Side-chain changes in a minibinder against a fish C-type lectin domain

The target is a C-type lectin domain-containing protein from Cypriniformes, shown as what may be a single domain: KLCCDWSHHHTHLSLFFLLVRQKETWEGALEYCRSHYNDLASLSTADKMNSALLEITQAEYVWTGLRFLAGDWFWVSGDDLDYTAWYQNEQPQCPDRDLRCGALDMQTKLWTHRNCEEKLSFVCQ

The starting design is a 66-residue minibinder: METEEEAIEKLKAYLRSRGIDLDDVNPNSPQEREFLLKLVEEMLESPGGDPREVVKEEIRKHYIKQ

Predicted structure:
């Protein structure tokens, strides 16, 4: 079969998340990922969630591309927000004013919301 | 003379009166400040427009990857 020559290369390019240990605000992380890679990570499916969890070591929280503005949570990638993994299985409806950026909590392996000015490690895609 | 801070606060107050809460947007963050200043500009250029749609479009332009 002829497909093996290129499958590793295409899979490698399309599926990797990268942990960046440098601590940045949510906005700083977004700018870093968009400047050096593609985007801040969207954990919009169970497969993406599992792939990201494999790459993250020795961090308590990492920023993701999840943001709340003007009444809605959204992925900055534009991915649909159908799959969710919120802590306590509850999407924050009216998050506190300061807690409007999404992070992955590595202790629970679930999504939480945190102060966007907090400096955390983050995951690019 | 009107400062950027005064314009941003007027914007936030106007939007709040229309049920749109952007009080959590930090004018000291450069990217969020740029977003707020673009909204100020858009509101002045589209005085008859629906403020909810203007805000949603600016969020899409500023934050969502093209």
């Amino acid at each position: 079969k002829l497909c093996c020559d290129w499958s590793h290369h295409h899979t490698h390019l399309s599926l990797f998340f990268l942990l960046v240990r440098q601590k940045e605000t949510w906005e700083g992380a977004l700018e870093y990922c968009r400047s050096h890679y593609n985007d801040l990570a969207s954990l919009s499916t169970a497969d993406k969630m599992n792939s990201a969890l494999l790459e993250i070591t020795q961090a308590e929280y990492v920023w993701t591309g999840l943001r709340f503005l003007a009444g809605d949570w959204f992925w900055v990638s534009g991915d649909d927000l159908d799959y969710t993994a919120w802590y306590q299985n509850e999407q924050p409806q009216c998050p506190d004013r300061d807690l409007r950026c999404g992070a992955l909590d590595m202790q629970t392996k679930l999504w939480t919301h945190r102060n966007c000015e907090e400096k955390l490690s983050f995951v690019c895609q | 003379m009107e400062t950027e801070e005064e314009a941003i606060e007027k914007l936030k107050a106007y939007l709040r009166s229309r049920g749109i809460d952007l009080d959590d947007v930090n004018p000291n963050s450069p990217q969020e400040r740029e977003f707020l200043l673009k909204l100020v500009e858009e509101m002045l250029e589209s005085p008859g427009g629906d403020p909810r749609e203007v805000v949603k479009e600016e969020i899409r332009k500023h934050y969502i990857k093209q």

The site on the target includes a helix bearing Trp26, Glu27, Leu30, Glu31 and Arg34, and strands carrying Asn38, Asp39, Arg67, Leu69 and Phe74. Loops add Ala70, Val76, Ser77, Arg97, Arg100 and Glu117. All the structures and binding effects described here are predicted by computation, and none is measured. Each variant is made from, and compared with, the best design so far, called the parent. Changes are always to the binder.

Variant 1. E32N, Y63E and K65D are made together. In the binder's second helix, Glu32 forms a salt bridge with target Arg67 but lies near the acidic Glu27 and Glu117. Tyr63, in the third helix, rests against target Trp26, Glu27, Leu30, Leu69 and Phe74, while Lys65, in the tail, hydrogen-bonds to the backbone of target Asn38 and Val76. The variant ranks far worse, with no reliable placement on the target. Replacing a well-packed ring with a carboxylate is probably costly, though the changes cannot be separated.

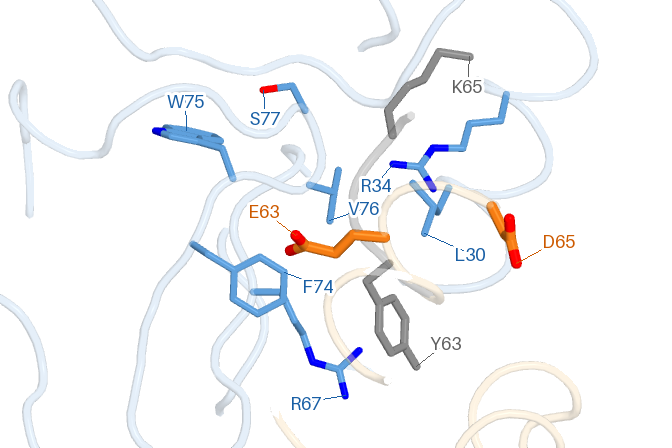
Y63E and K65D are laid onto the parent's pose near target Leu30, Arg34, Phe74 and Val76, with old side chains gray, new ones orange and target residues blue. These views use one predicted model apiece and draw its polar contacts as dashes; the text counts only contacts that most of the models share.

Variant 2. D24E, N26L and I64L all fall in binder loops. Asp24 pairs with target Arg100, Asn26 hydrogen-bonds to target Glu117, and Ile64 leans on target Phe74. This combination ranks far worse, and its binding mode is uncertain. Two changes are conservative, but a leucine side chain cannot donate a hydrogen bond as asparagine does, which may contribute.

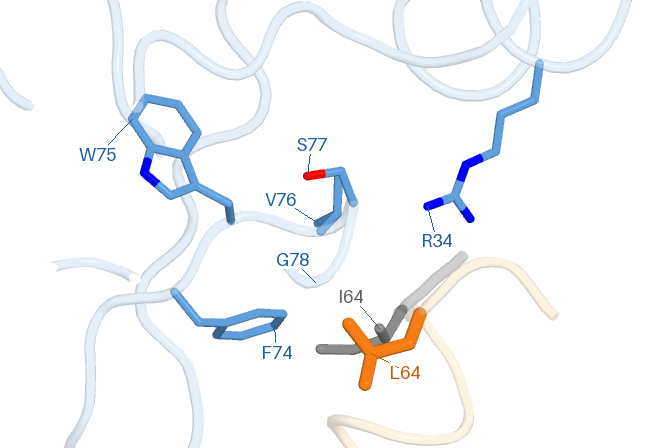
I64L is shown with target Arg34, Phe74, Trp75 and Val76.

Variant 3. D23L and E32K replace two binder acids, the loop residue Asp23, paired with target Arg97, and Glu32, paired with target Arg67. The result ranks far worse and yields no trustworthy complex. Giving up both salt bridges, while putting a positive charge near Arg67, is a plausible cause.

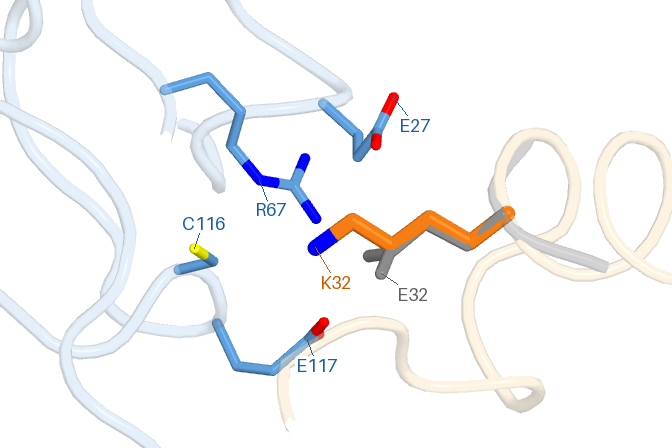
E32K is laid onto the parent's pose beside target Glu27, Arg67 and Glu117.

Variant 4. D23R reverses the charge facing target Arg97, and S29G trims a loop serine that only grazes target Glu27 and Glu117. The ranking is about level with the parent, which is retained. Arg23 lies against Arg97 despite the positive charges there and on Arg100, and Gly29 makes no lasting contact. Binder Asn26 loses its hydrogen bond, but Asp24 gains a salt bridge to target Arg67. Such rearrangement may offset the repulsion, and the Asp23 salt bridge appears dispensable in this setting.

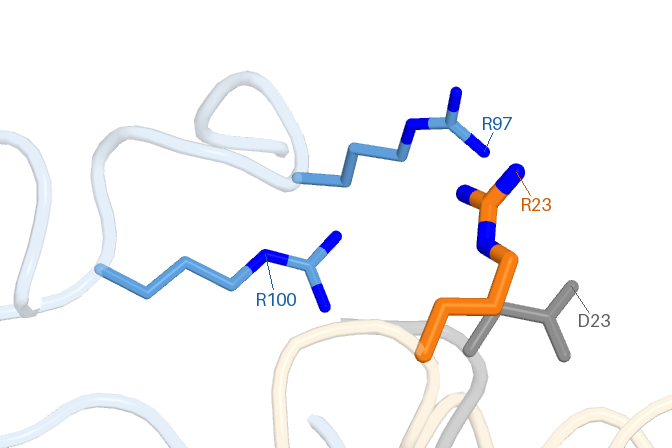
D23R is shown with target Arg97 and Arg100.

Variant 5. N26E, S29Y and E32Q alter the binder's Asn26, which bonds to target Glu117, the lightly engaged Ser29, and Glu32, the partner of target Arg67. The variant ranks worse. Tyr29 takes over the hydrogen bond to Glu117, Glu26 has no stable partner, and Gln32 still touches target Glu27 but has no salt bridge. The tyrosine's gain seems too small to cover these losses.

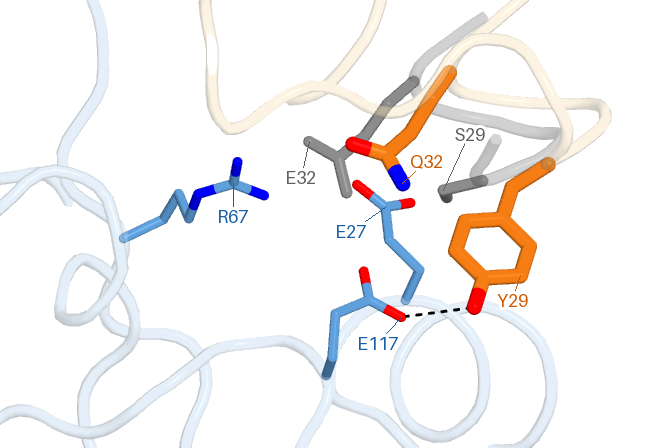
E32Q and S29Y are shown with target Glu27, Arg67 and Glu117.

Variant 6. K10A, D24S and Q31F come next. Binder Lys10, in the first helix, has no regular contact with the target, Asp24 pairs with target Arg100, and Gln31, in the second helix, touches target Glu27. This design ranks better and becomes the parent, carrying all three changes. Ser24 hydrogen-bonds to target Arg67 and stays against Arg100, while Phe31 reaches target Leu30 as well as Glu27. Ala10 remains out of contact, and binder Tyr63 lets go of Glu27. The new polar anchor and broader nonpolar contact may both help, but neither is tested alone.

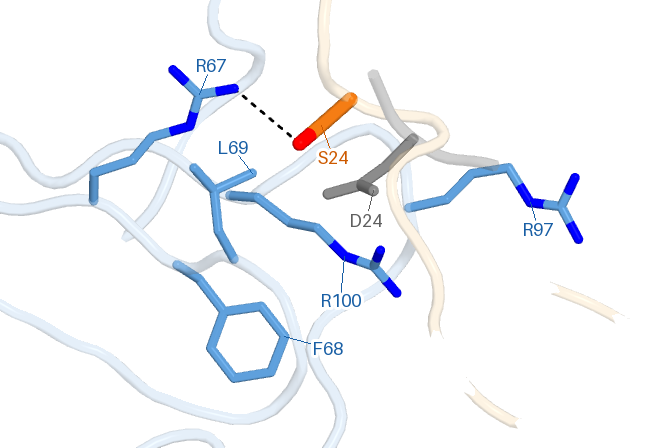
D24S is shown with target Arg67, Leu69, Arg97 and Arg100.

Variant 7. E32H replaces the binder acid paired with target Arg67. K65T shortens the lysine that lies along target Asn38 and Asp39. Together they rank far worse. His32 touches Glu27 without a salt bridge. Thr65 keeps the backbone bond to target Val76 and bonds to Arg34 and Asp39, but loses Asn38, and binder Tyr63 leaves target Trp26. The new hydrogen bonds apparently fail to make up for the lost contacts.

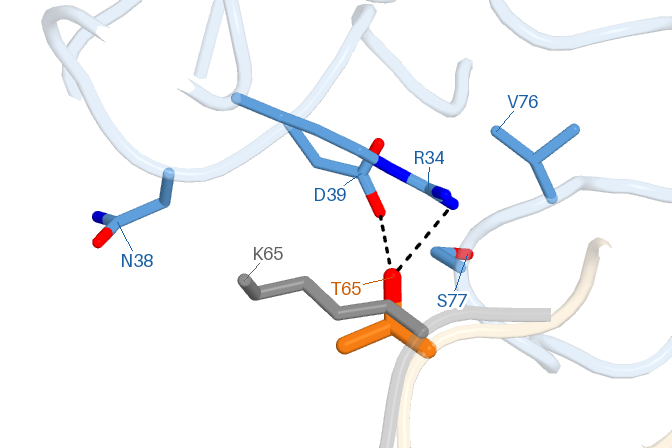
K65T is shown with target Arg34, Asn38, Asp39 and Val76.

Variant 8. S29G is made alone, on a parent in which binder Ser29 hydrogen-bonds to target Glu27. It ranks far worse, and no dependable pose emerges. Glycine removes the hydroxyl and frees the backbone, so this parent may rely on the serine to hold its loop in place.

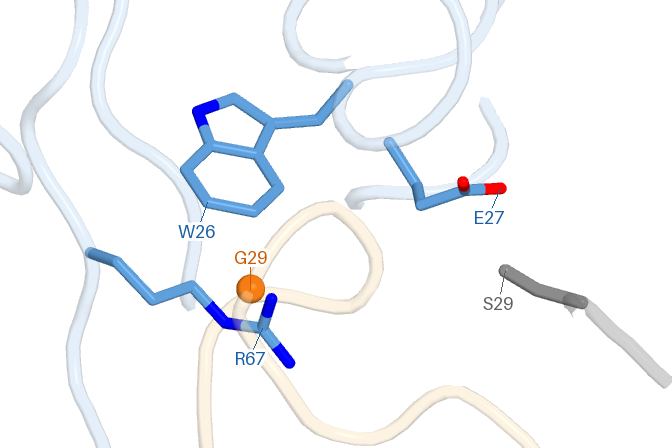
S29G is laid onto the parent's pose near target Trp26, Glu27 and Arg67.

Variant 9. D23E, E32P and K65R change the binder residues that meet target Arg97, Arg67 and Asn38, respectively. The set ranks far worse, leaving the binder's position unresolved. Two changes preserve charge, whereas proline removes an acid and constrains the backbone near the start of the second helix. The proline is a reasonable suspect, but only that.

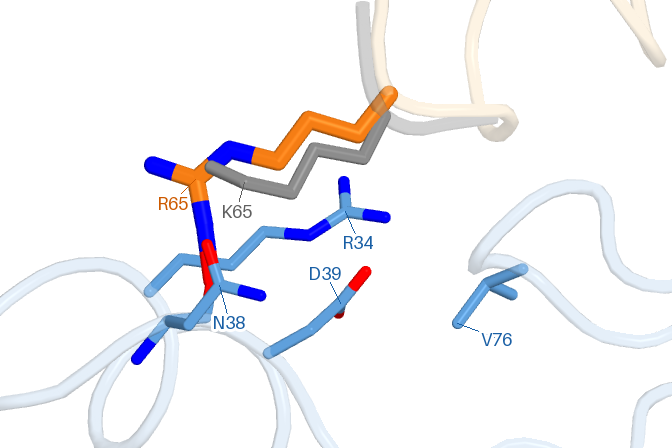
K65R is shown with target Arg34, Asn38, Asp39 and Val76.

Variant 10. E32G removes the binder side chain that pairs with target Arg67 and presses on Glu27. E45K reverses a charge farther along the second helix, clear of the target. The pair ranks better, and both changes pass into the new parent. Gly32 only brushes Glu27, and Lys45 finds no partner. Since asparagine, lysine, glutamine, histidine and proline at position 32 all appear in poorer variants, room for Glu27 may matter more than loss of the acid. An indirect effect of Lys45 is also possible.

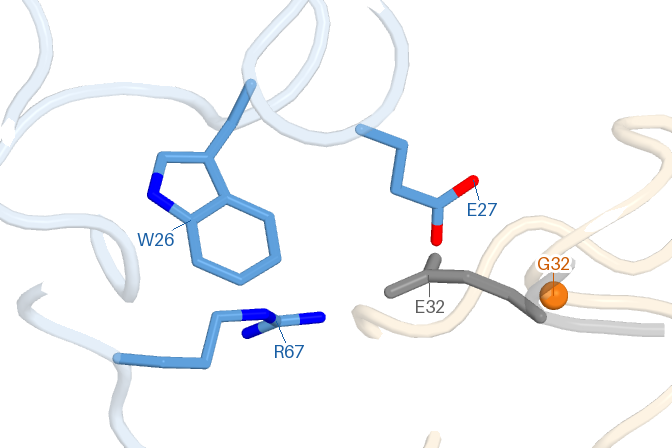
E32G is shown with target Trp26, Glu27 and Arg67.

Variant 11. S29G is made on this new parent, where binder Ser29 still hydrogen-bonds to target Glu27. Here it ranks better and is carried forward. Gly29 itself hardly meets the target, but binder Pro30 now settles against target Glu27 and Glu31, and Phe31 gains a backbone hydrogen bond to Glu27. The only differences from variant 8 are E32G and E45K, so the effect of Gly29 depends on its background. With the side chain at position 32 gone, a more flexible loop can probably move closer to the target helix.

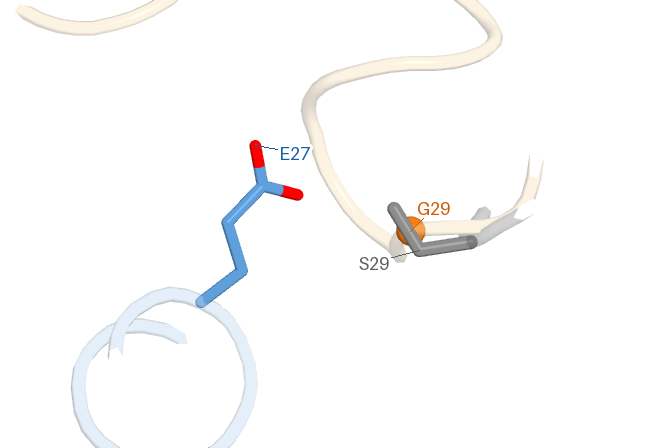
S29G is shown with target Glu27.

Variant 12. K65R is tested alone. Binder Lys65 now lies against target Arg34, Asn38, Asp39 and Ser77, with hydrogen bonds to the backbone of Asn38 and Val76. The variant ranks about the same, and lysine stays. Arg65 keeps both bonds and adds another to Asn38, but brings its charge close to Arg34. The gain and the repulsion may cancel.

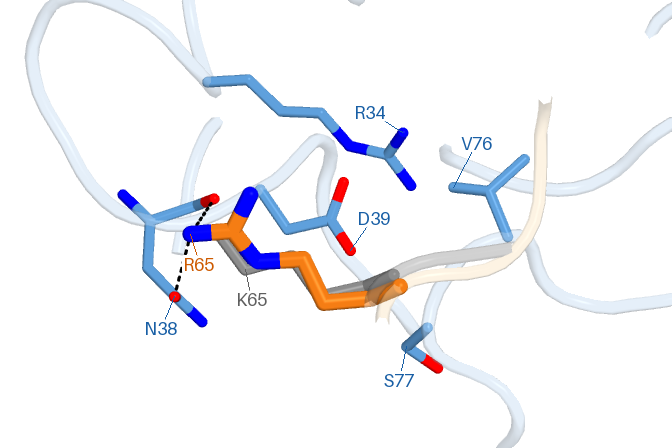
K65R is shown with target Arg34, Asn38, Asp39, Val76 and Ser77.

Variant 13. A7R enlarges a first-helix residue of the binder that is away from the target, and D23E lengthens the acid paired with target Arg97. The design ranks far worse and has no convincing docked arrangement. The contacts do not explain this, since glutamate could in principle keep the salt bridge. Arg7 might disturb the binder's own fold.

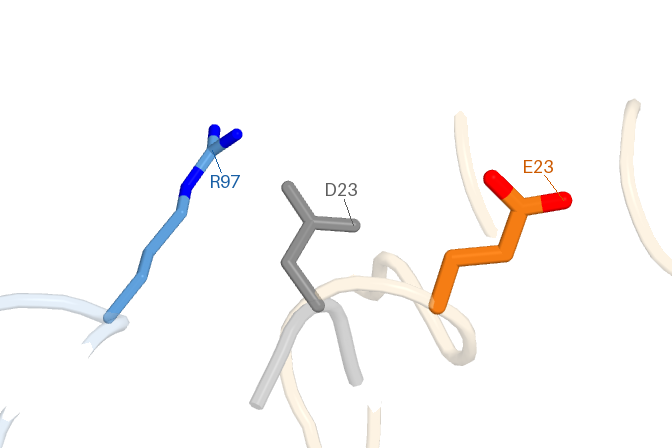
D23E is shown with target Arg97.

Variant 14. F31Q and M43I both lie in the binder's second helix. Phe31 covers target Glu27, Leu30 and Glu31, while Met43 is outside the interface. This variant ranks worse. Gln31 retains the backbone bond and the contacts with Glu27 and Leu30, but loses Glu31. A flat ring probably covers this surface better, although the β-branched Ile43, which also makes no target contact, could strain the helix.

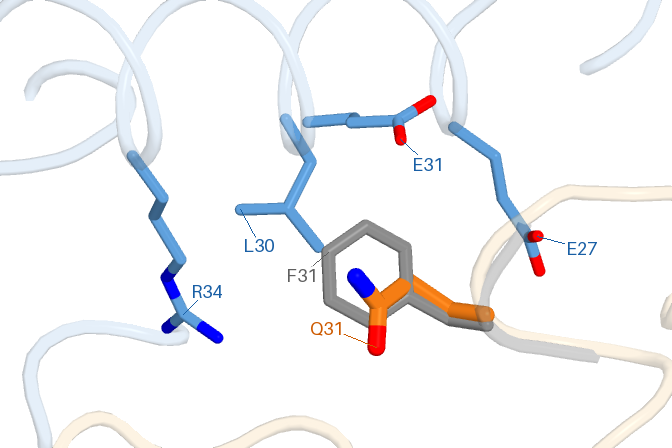
F31Q is shown with target Glu27, Leu30, Glu31 and Arg34.

Variant 15. N26E and F31M replace the binder amide bonded to target Glu117 and the ring lying on the target helix. The outcome is a far worse ranking, without a credible pose. Glu26 would face another acid, and methionine lacks the ring's rigid face. Either could be responsible.

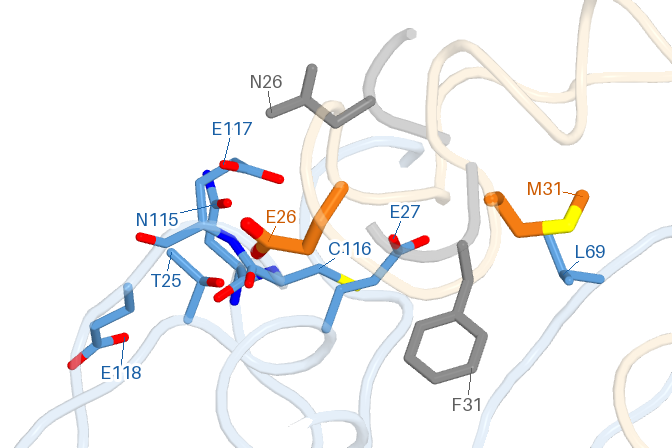
F31M and N26E are laid onto the parent's pose near target Glu27, Leu69 and Glu117.

Variant 16. F31Y adds a hydroxyl to the binder ring that rests on target Glu27, Leu30 and Glu31. It ranks on a par with the parent, so phenylalanine remains. Tyr31 reproduces the same contacts, suggesting that the ring does the work and the hydroxyl adds little.

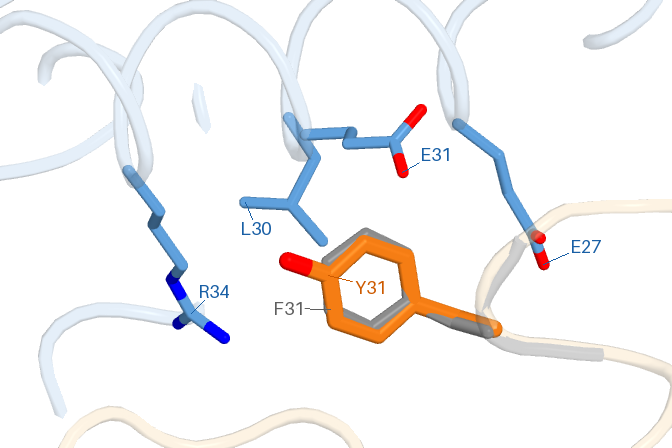
F31Y is shown with target Glu27, Leu30, Glu31 and Arg34.

Variant 17. D23S and K65N neutralize binder Asp23, the partner of target Arg97, and Lys65, which stretches across target Arg34, Asn38, Asp39 and Ser77. The variant ranks far worse, and its placement cannot be trusted. Asparagine may be too short to stand in for lysine, though the missing salt bridge could also count.

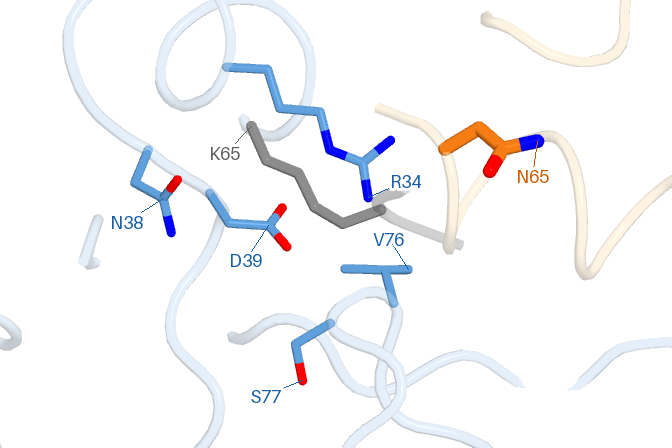
K65N is laid onto the parent's pose beside target Arg34, Asn38, Asp39, Val76 and Ser77.

The best design overall is variant 11, which carries K10A, D24S, S29G, Q31F, E32G and E45K: METEEEAIEALKAYLRSRGIDLDSVNPNGPFGREFLLKLVEEMLKSPGGDPREVVKEEIRKHYIKQ

It ranks far better than the starting design, and its interface is predicted with confidence.

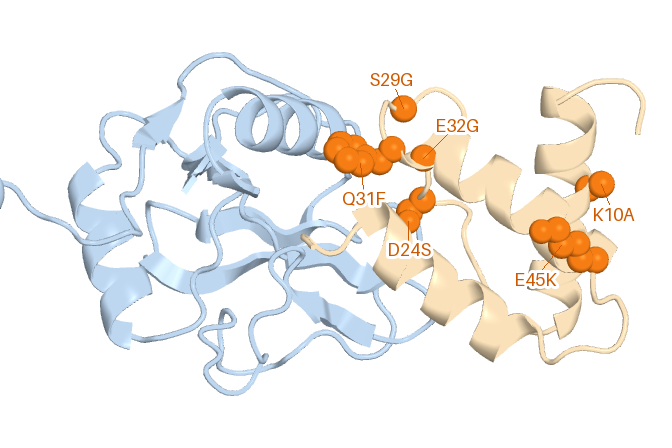
The final complex is shown with the target pale blue, the binder pale orange and the side chains that differ from the start as orange spheres.

The predictions favor a binder that fits closely around target Glu27. Binder positions 31 and 32 bond to it through their backbones, with Pro30 alongside and an aromatic ring, phenylalanine or tyrosine, at 31. Glycine is preferred at 32, and at 29 it helps only once E32G and E45K are present. In the preceding loop, the favored arrangement has Ser24 bonding to target Arg67, Asn26 to Glu117, and the acids Asp21 and Asp23 facing Arg100 and Arg97.

At the other end of the interface, the modelled binder covers target Leu69 and Phe74 with Ile59 and Tyr63, adds Ile64 against Phe74, and pairs Lys56 with target Asp72. Position 65 suits a long basic side chain, lysine or arginine, with its backbone bonded to target Val76. The predictions discourage an acid or leucine at 26, larger residues at 32, a nonaromatic residue at 31, an acid at 63 and a short side chain at 65, although each of these warnings rests on variants with several changes.